# Shaping a minibinder for peptidyl-tRNA hydrolase

The target is peptidyl-tRNA hydrolase from Aquisphaera giovannonii.

Target sequence: MKMYILVRESVPLGFAVLASAHASLAAYLKFRDAPEVAEWLSGPFSKVVCRVSDEEFERARAVEDHVVLTESALGGQEVAMAFRPREEWPKSFKFLKLYR

Starting minibinder: MSEDFKKLSKEERKKEFVEALEDAGKKFGIKSDEDKKDLKIAANVAFDIYQQMAGGDSEFFFFFLNEFLDFLFSFFS

The predicted pose of the binder on its target:
């Protein structure tokens, strides 16, 4: 059971870490009543932070139950996306590049 | 805290981070058990993200803690 967090590869490290943390909180709060989130909470809060191209970011937008975080310091750019924790993921997510 | 931070294990640093956020939450009036639970979850996840992405850099840790505190306040205030 994992929460996926996708960060645009162009975002500098400082903004990327903050945006990932912000997105994870926003996703948790939005989806905390979902049954799978209760299961996720019973474990180590596993998360997967991925560095994604702009094309990968836009494709991921079609995956249900997510939040998009914008960064005003970057002109309102969408910098991160976090998904409701779940067990099953699109196959494309397994090929995303891990952040570091 | 800053000088002792370098001597702490990862688990001890996570505990300090989570406790600092929990203490800040009390100061800013977070009272319900639900909000306290959510804050603790958020703090644990945020530390793990920081550790993965920034490799536990101690200078970045304090910057991240302060910035995340400000962000957290906006959600629970």
């Amino acid at each position: 059971m994992k929460m996926y967090i996708l960060v645009r590869e162009s975002v500098p490290l400082g903004f990327a870490v903050l945006a990932s943390a912000h997105a994870s909180l926003a996703a948790y709060l939005k989806f905390r009543d979902a049954p799978e989130v209760a299961e996720w909470l019973s474990g180590p809060f596993s998360k997967v932070v991925c560095r994604v191209s702009d094309e990968e970011f836009e494709r991921a937008r079609a995956v249900e139950d997510h939040v998009v975080l914008t960064e005003s310091a970057l002109g309102g750019q969408e910098v991160a996306m976090a998904f409701r924790p779940r067990e099953e993921w699109p196959k494309s997510f397994k090929f995303l590049k891990l952040y570091r | 805290m800053s000088e002792d931070f370098k001597k702490l294990s990862k688990e001890e640093r996570k505990k300090e981070f989570v406790e600092a956020l929990e203490d800040a939450g009390k100061k800013f009036g977070i009272k319900s058990d639900e909000d306290k639970k959510d804050l603790k979850i958020a703090a644990n996840v945020a530390f793990d993200i920081y550790q993965q992405m920034a490799g536990g850099d101690s200078e970045f840790f304090f910057f991240f803690l302060n910035e995340f505190l400000d962000f957290l306040f906006s959600f629970f205030s």

All structures and binding effects described here are computed predictions, not measurements.

## Along the binder's helices 2 and 3

The first variant, E67->V in helix 3, leaves predicted binding essentially unchanged. Glutamate rests against target L18, and valine does the same, so that contact seems to need no charge. Elsewhere, binder V45 loses target W40 and binder I49 loses target I5. The starting sequence remains the working design.

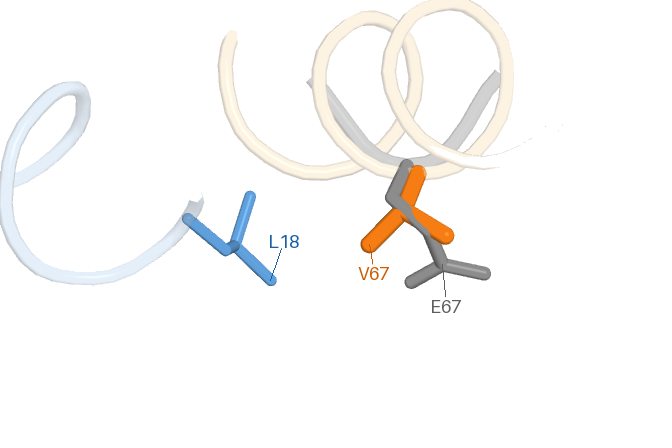
E67->V beside target L18, with the old side chain in gray, the new one in orange and target residues in blue. Dashes in these pictures mark polar contacts in a single prediction; the text counts only contacts that most of the models share.

F76->T, near the end of helix 3, is predicted to weaken binding. The phenylalanine has no consistent contact with the target, and the variant cannot be placed reliably, so contacts offer no explanation. Threonine is more polar and a poor helix former, and may unsettle the binder itself. F76 stays.

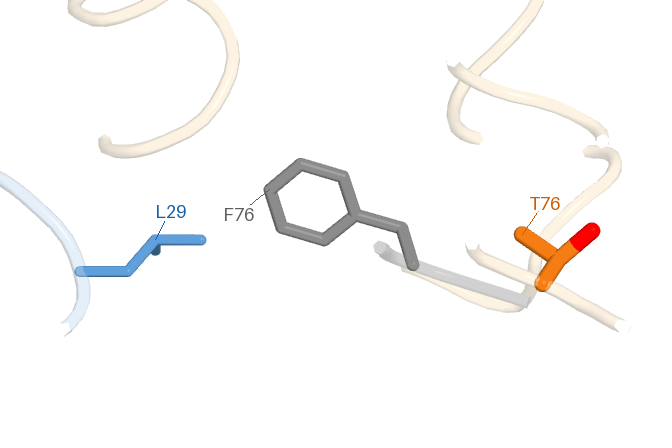
F76->T near target L29, with the variant laid onto the earlier design's pose.

With A46->I in helix 2, predicted binding is sharply reduced. Alanine only grazes target A21, and the isoleucine variant has no dependable bound arrangement. The likely reason is that a branched side chain needs more room than this spot offers. Alanine is retained.

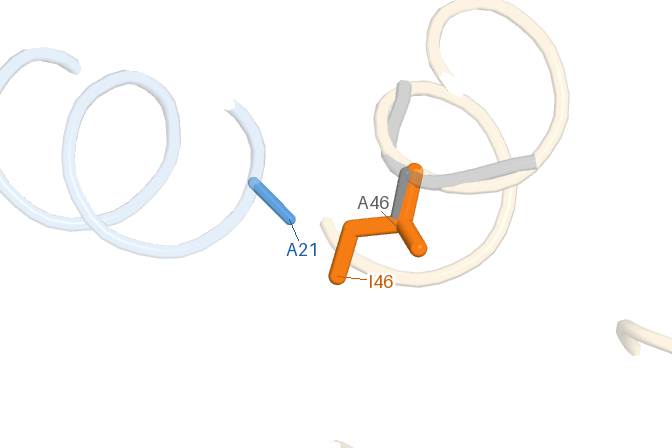
A46->I next to target A21.

F64->Y makes no real difference to predicted binding. Either ring lies against target V17, L18 and A21, suggesting that this nonpolar patch tolerates the hydroxyl without rewarding it. Binder L72 picks up target L25, while binder V45 loses target W40. The edit is not kept.

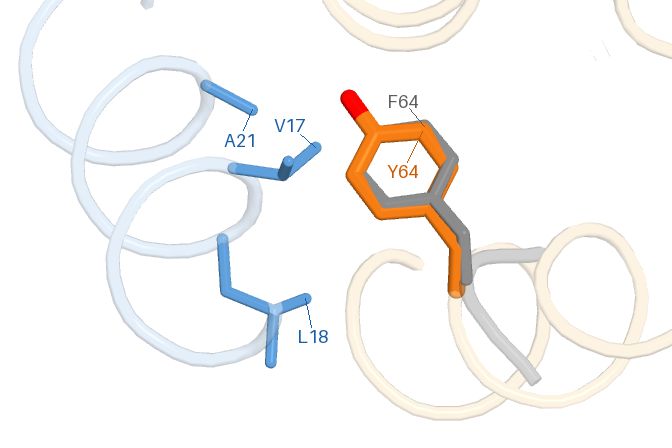
F64->Y against target V17, L18 and A21.

## Binder position 49 and the surface around target S20

Predicted binding holds steady with I49->V in helix 2. Isoleucine touches target I5, S20 and K47; the shorter valine keeps S20 and trades the others for target A21 and V49. Both are branched and nonpolar, and either appears to fit. The working design keeps isoleucine.

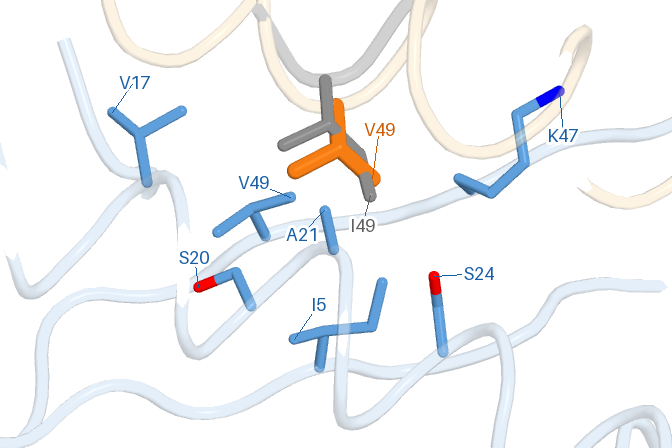
I49->V among target I5, V17, S20, A21, S24, K47 and V49.

I49->Y is predicted to weaken binding greatly and is discarded. In place of isoleucine's contacts with target I5, S20 and K47, there is no trustworthy model of the complex. A rigid ring with a polar tip probably cannot fit a space suited to valine or isoleucine.

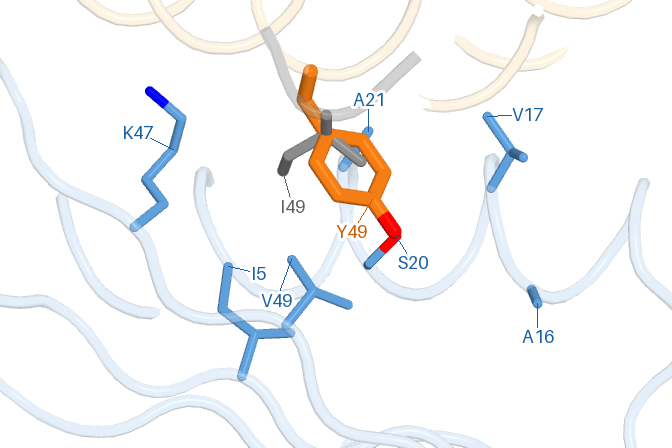
I49->Y among target I5, A16, V17, S20, A21, K47 and V49.

For I49->G, predicted binding is heavily reduced, and the binder's placement is again uncertain. Glycine has no side chain to fill the space by target S20, and its flexibility may also loosen helix 2. Isoleucine stays.

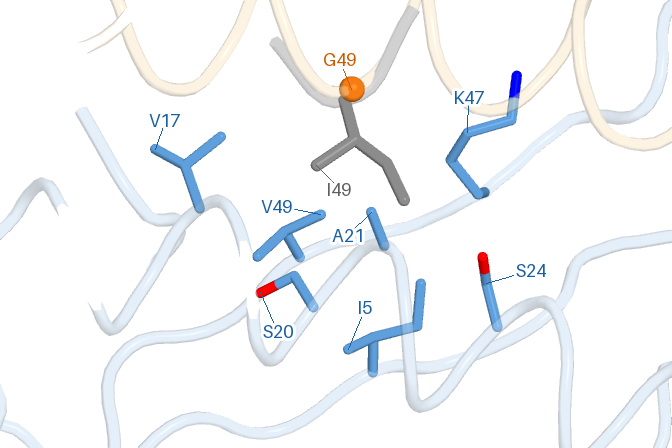
I49->G laid onto the earlier design's pose, with target I5, V17, S20, A21, S24, K47 and V49.

## The edges of the interface

E34->Q, early in helix 2, is predicted to strengthen binding and enters the working design. Glutamate makes no lasting target contact, whereas glutamine brushes target Y28 and R32. Binder I49 also gains target V49 and binder L72 gains target L25, while binder A42 and V45 lose target L25 and W40, respectively. Removing a negative charge near an arginine is not an obvious advantage, so the benefit may come from a subtle reseating of the binder.

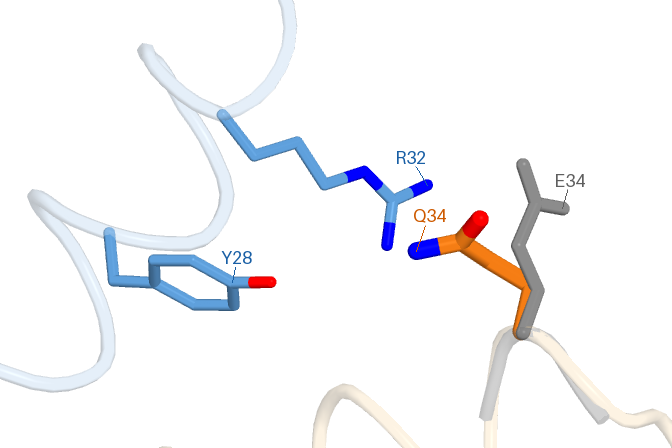
E34->Q near target Y28 and R32.

At the other end of helix 2, A54->M improves predicted binding and is carried forward. Alanine has no stable contact, but methionine reaches target L13 and V17. Its long, flexible side chain plausibly buries nonpolar surface that alanine leaves uncovered. Binder Y50 now meets target V17 too, although binder M53 loses target S20 and binder F68 loses target H22.

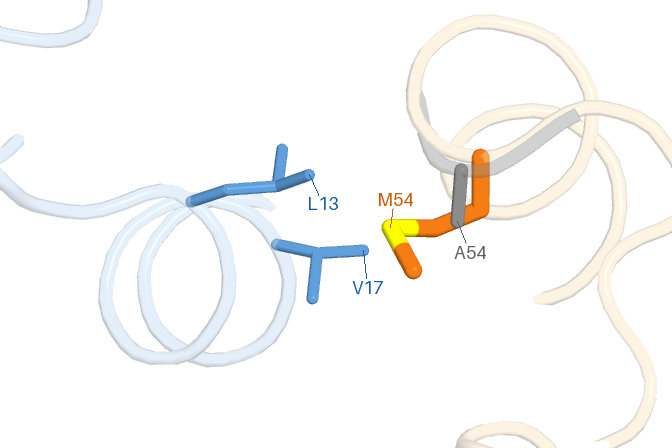
A54->M beside target L13 and V17.

F75->S, late in helix 3, is predicted to strengthen binding, and the working design takes it up. Phenylalanine presses against target L25 and L29, which serine only skims. The contacts alone do not account for the gain. Perhaps the ring crowds this edge, or a polar residue better suits such a phenylalanine-rich helix.

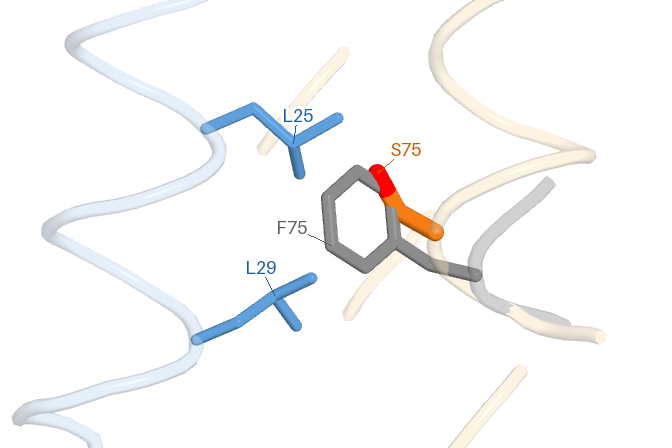
F75->S beside target L25 and L29.

## The helical face from target G14 to L29

E67->S leaves predicted binding about where it was and is not adopted. Glutamate's contact with target L18 gives way to a light touch on L18 and H22. Together with the earlier valine variant, this suggests that position 67 cares little about length or charge.

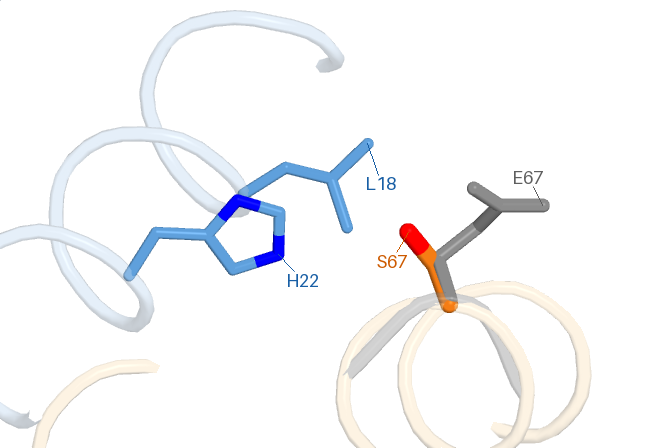
E67->S near target L18 and H22.

Predicted binding is also unchanged by V45->L in helix 2. Leucine keeps valine's contacts with target F45 and K47 and adds S24 and W40. Binder A42, I49 and F68 gain target L25, A21 and H22, respectively. However, binder I49 loses target V49, and binder Q52 loses its hydrogen bonds to the backbone of target V49 and Y99. The gains and losses may cancel, and valine stays.

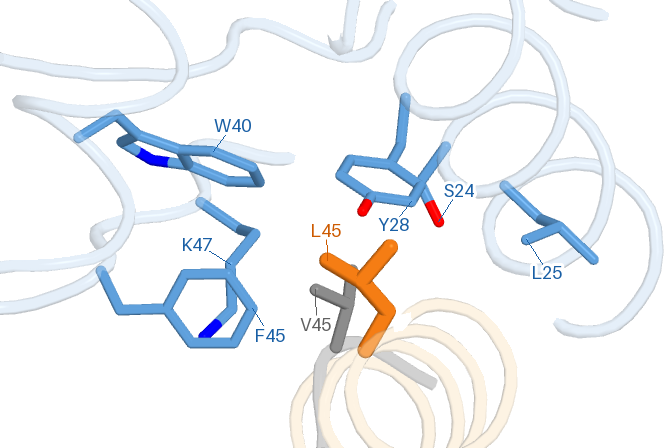
V45->L among target S24, L25, Y28, W40, F45 and K47.

F76->L has no clear effect on predicted binding, so F76 remains. In the current working design, phenylalanine just reaches target L29, and leucine sits more firmly against it. Given the earlier result with threonine, this position may simply need a sizeable nonpolar residue that is comfortable in a helix.

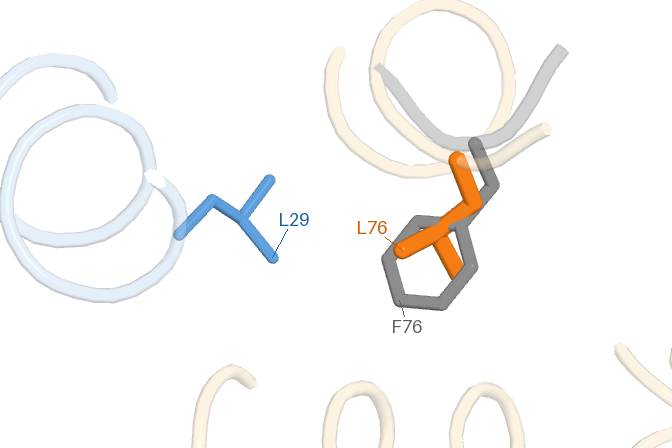
F76->L next to target L29.

With F60->Y in helix 3, predicted binding stays level. Tyrosine preserves the ring's contacts with target G14 and V17 and adds a hydrogen bond to the backbone of G14. Such a bond may only replace those that the same groups would make with water. The working design keeps phenylalanine.

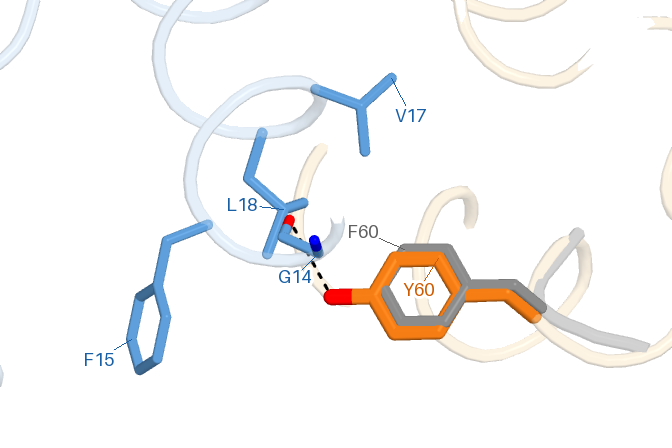
F60->Y with target G14, F15, V17 and L18.

## Helix 2 and the loop that follows

D38->E is predicted to weaken binding severely and is set aside. Like aspartate, glutamate lies against target Y28 and R32, hydrogen-bonds to Y28 and forms a salt bridge with R32. Only the contact with target L29 disappears, which hardly explains so large a drop. The longer side chain may have to strain to hold the same partners.

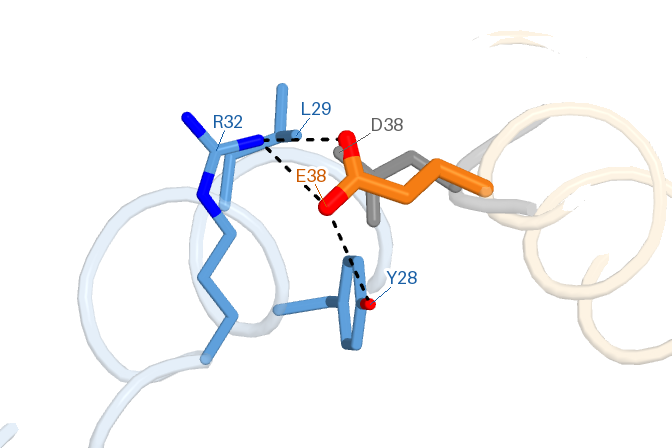
D38->E with target Y28, L29 and R32.

G55->K, in the loop after helix 2, reduces predicted binding. Glycine has no regular target contact, while lysine comes lightly against target R100, bringing like charges together. Binder F63 gains target L18, but binder Y50 loses target V17 and binder Q52 loses its hydrogen bond to the backbone of target V49. Repulsion or the loss of glycine's backbone freedom could be responsible. Glycine is retained.

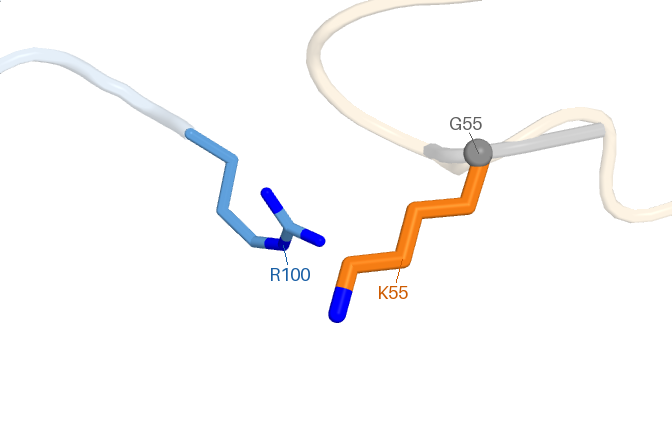
G55->K near target R100.

I49->F is predicted to weaken binding drastically and is dropped. Isoleucine now sits against target S20 and V49, whereas the phenylalanine variant yields no reliable binding arrangement. Since phenylalanine lacks tyrosine's hydroxyl, the bulk of the ring is the likelier problem for both.

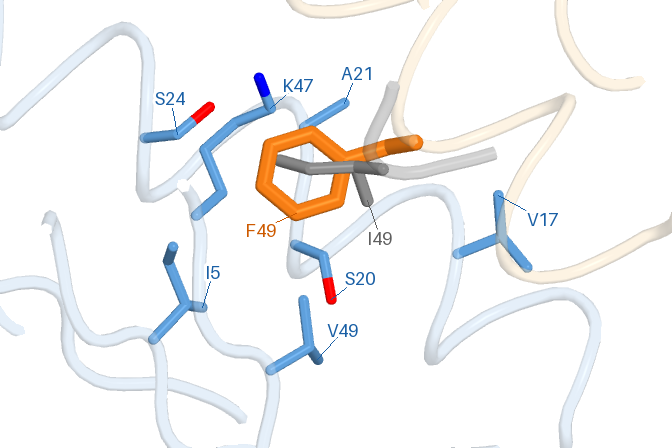
I49->F among target I5, V17, S20, A21, S24, K47 and V49.

## The whole interface

The best design overall carries E34->Q + A54->M + F75->S. Its predicted binding is greatly improved over the start, and its interface is modelled with confidence.

Final sequence: MSEDFKKLSKEERKKEFVEALEDAGKKFGIKSDQDKKDLKIAANVAFDIYQQMMGGDSEFFFFFLNEFLDFLFSSFS

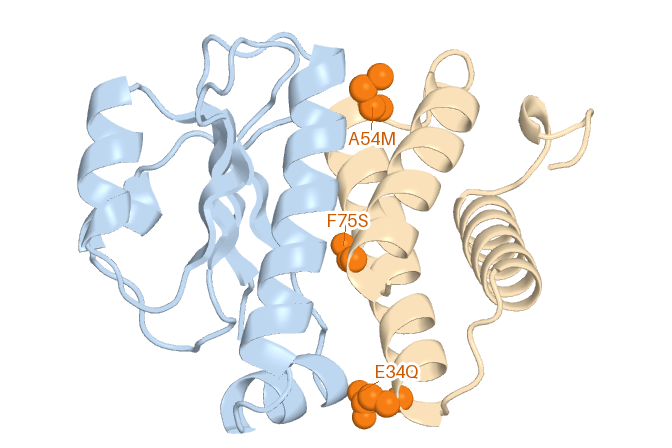
The final complex, with the target in pale blue, the binder in pale orange and side chains that differ from the start as orange spheres.

The predictions favor a broad nonpolar face along the target helix running from L13 to L29. Binder Y50, M53 and M54 gather around target V17, with M54 extending to L13. Binder F60, F64, F68, F71 and L72 cover the stretch from target G14 to L25, and tyrosine serves about as well at 60 or 64. Binder I41 and V45 add aliphatic contacts around target F45, with room for leucine at 45.

Polar contacts flank this face in the model. Binder D38 pairs with target Y28 and R32, where aspartate is strongly preferred to glutamate. Binder D48 forms a salt bridge with target K47, and binder Q52 hydrogen-bonds to the backbone of target V49 and Y99, though neither position was varied.

Fit appears to matter more than added contacts. On the binder, the predictions favor isoleucine or valine at 49, alanine at 46, glutamine at 34, glycine at 55, serine at 75 and phenylalanine or leucine at 76, while 67 is permissive. They argue against an aromatic ring or glycine at 49, isoleucine at 46, threonine at 76, and lysine at 55 beside target R100.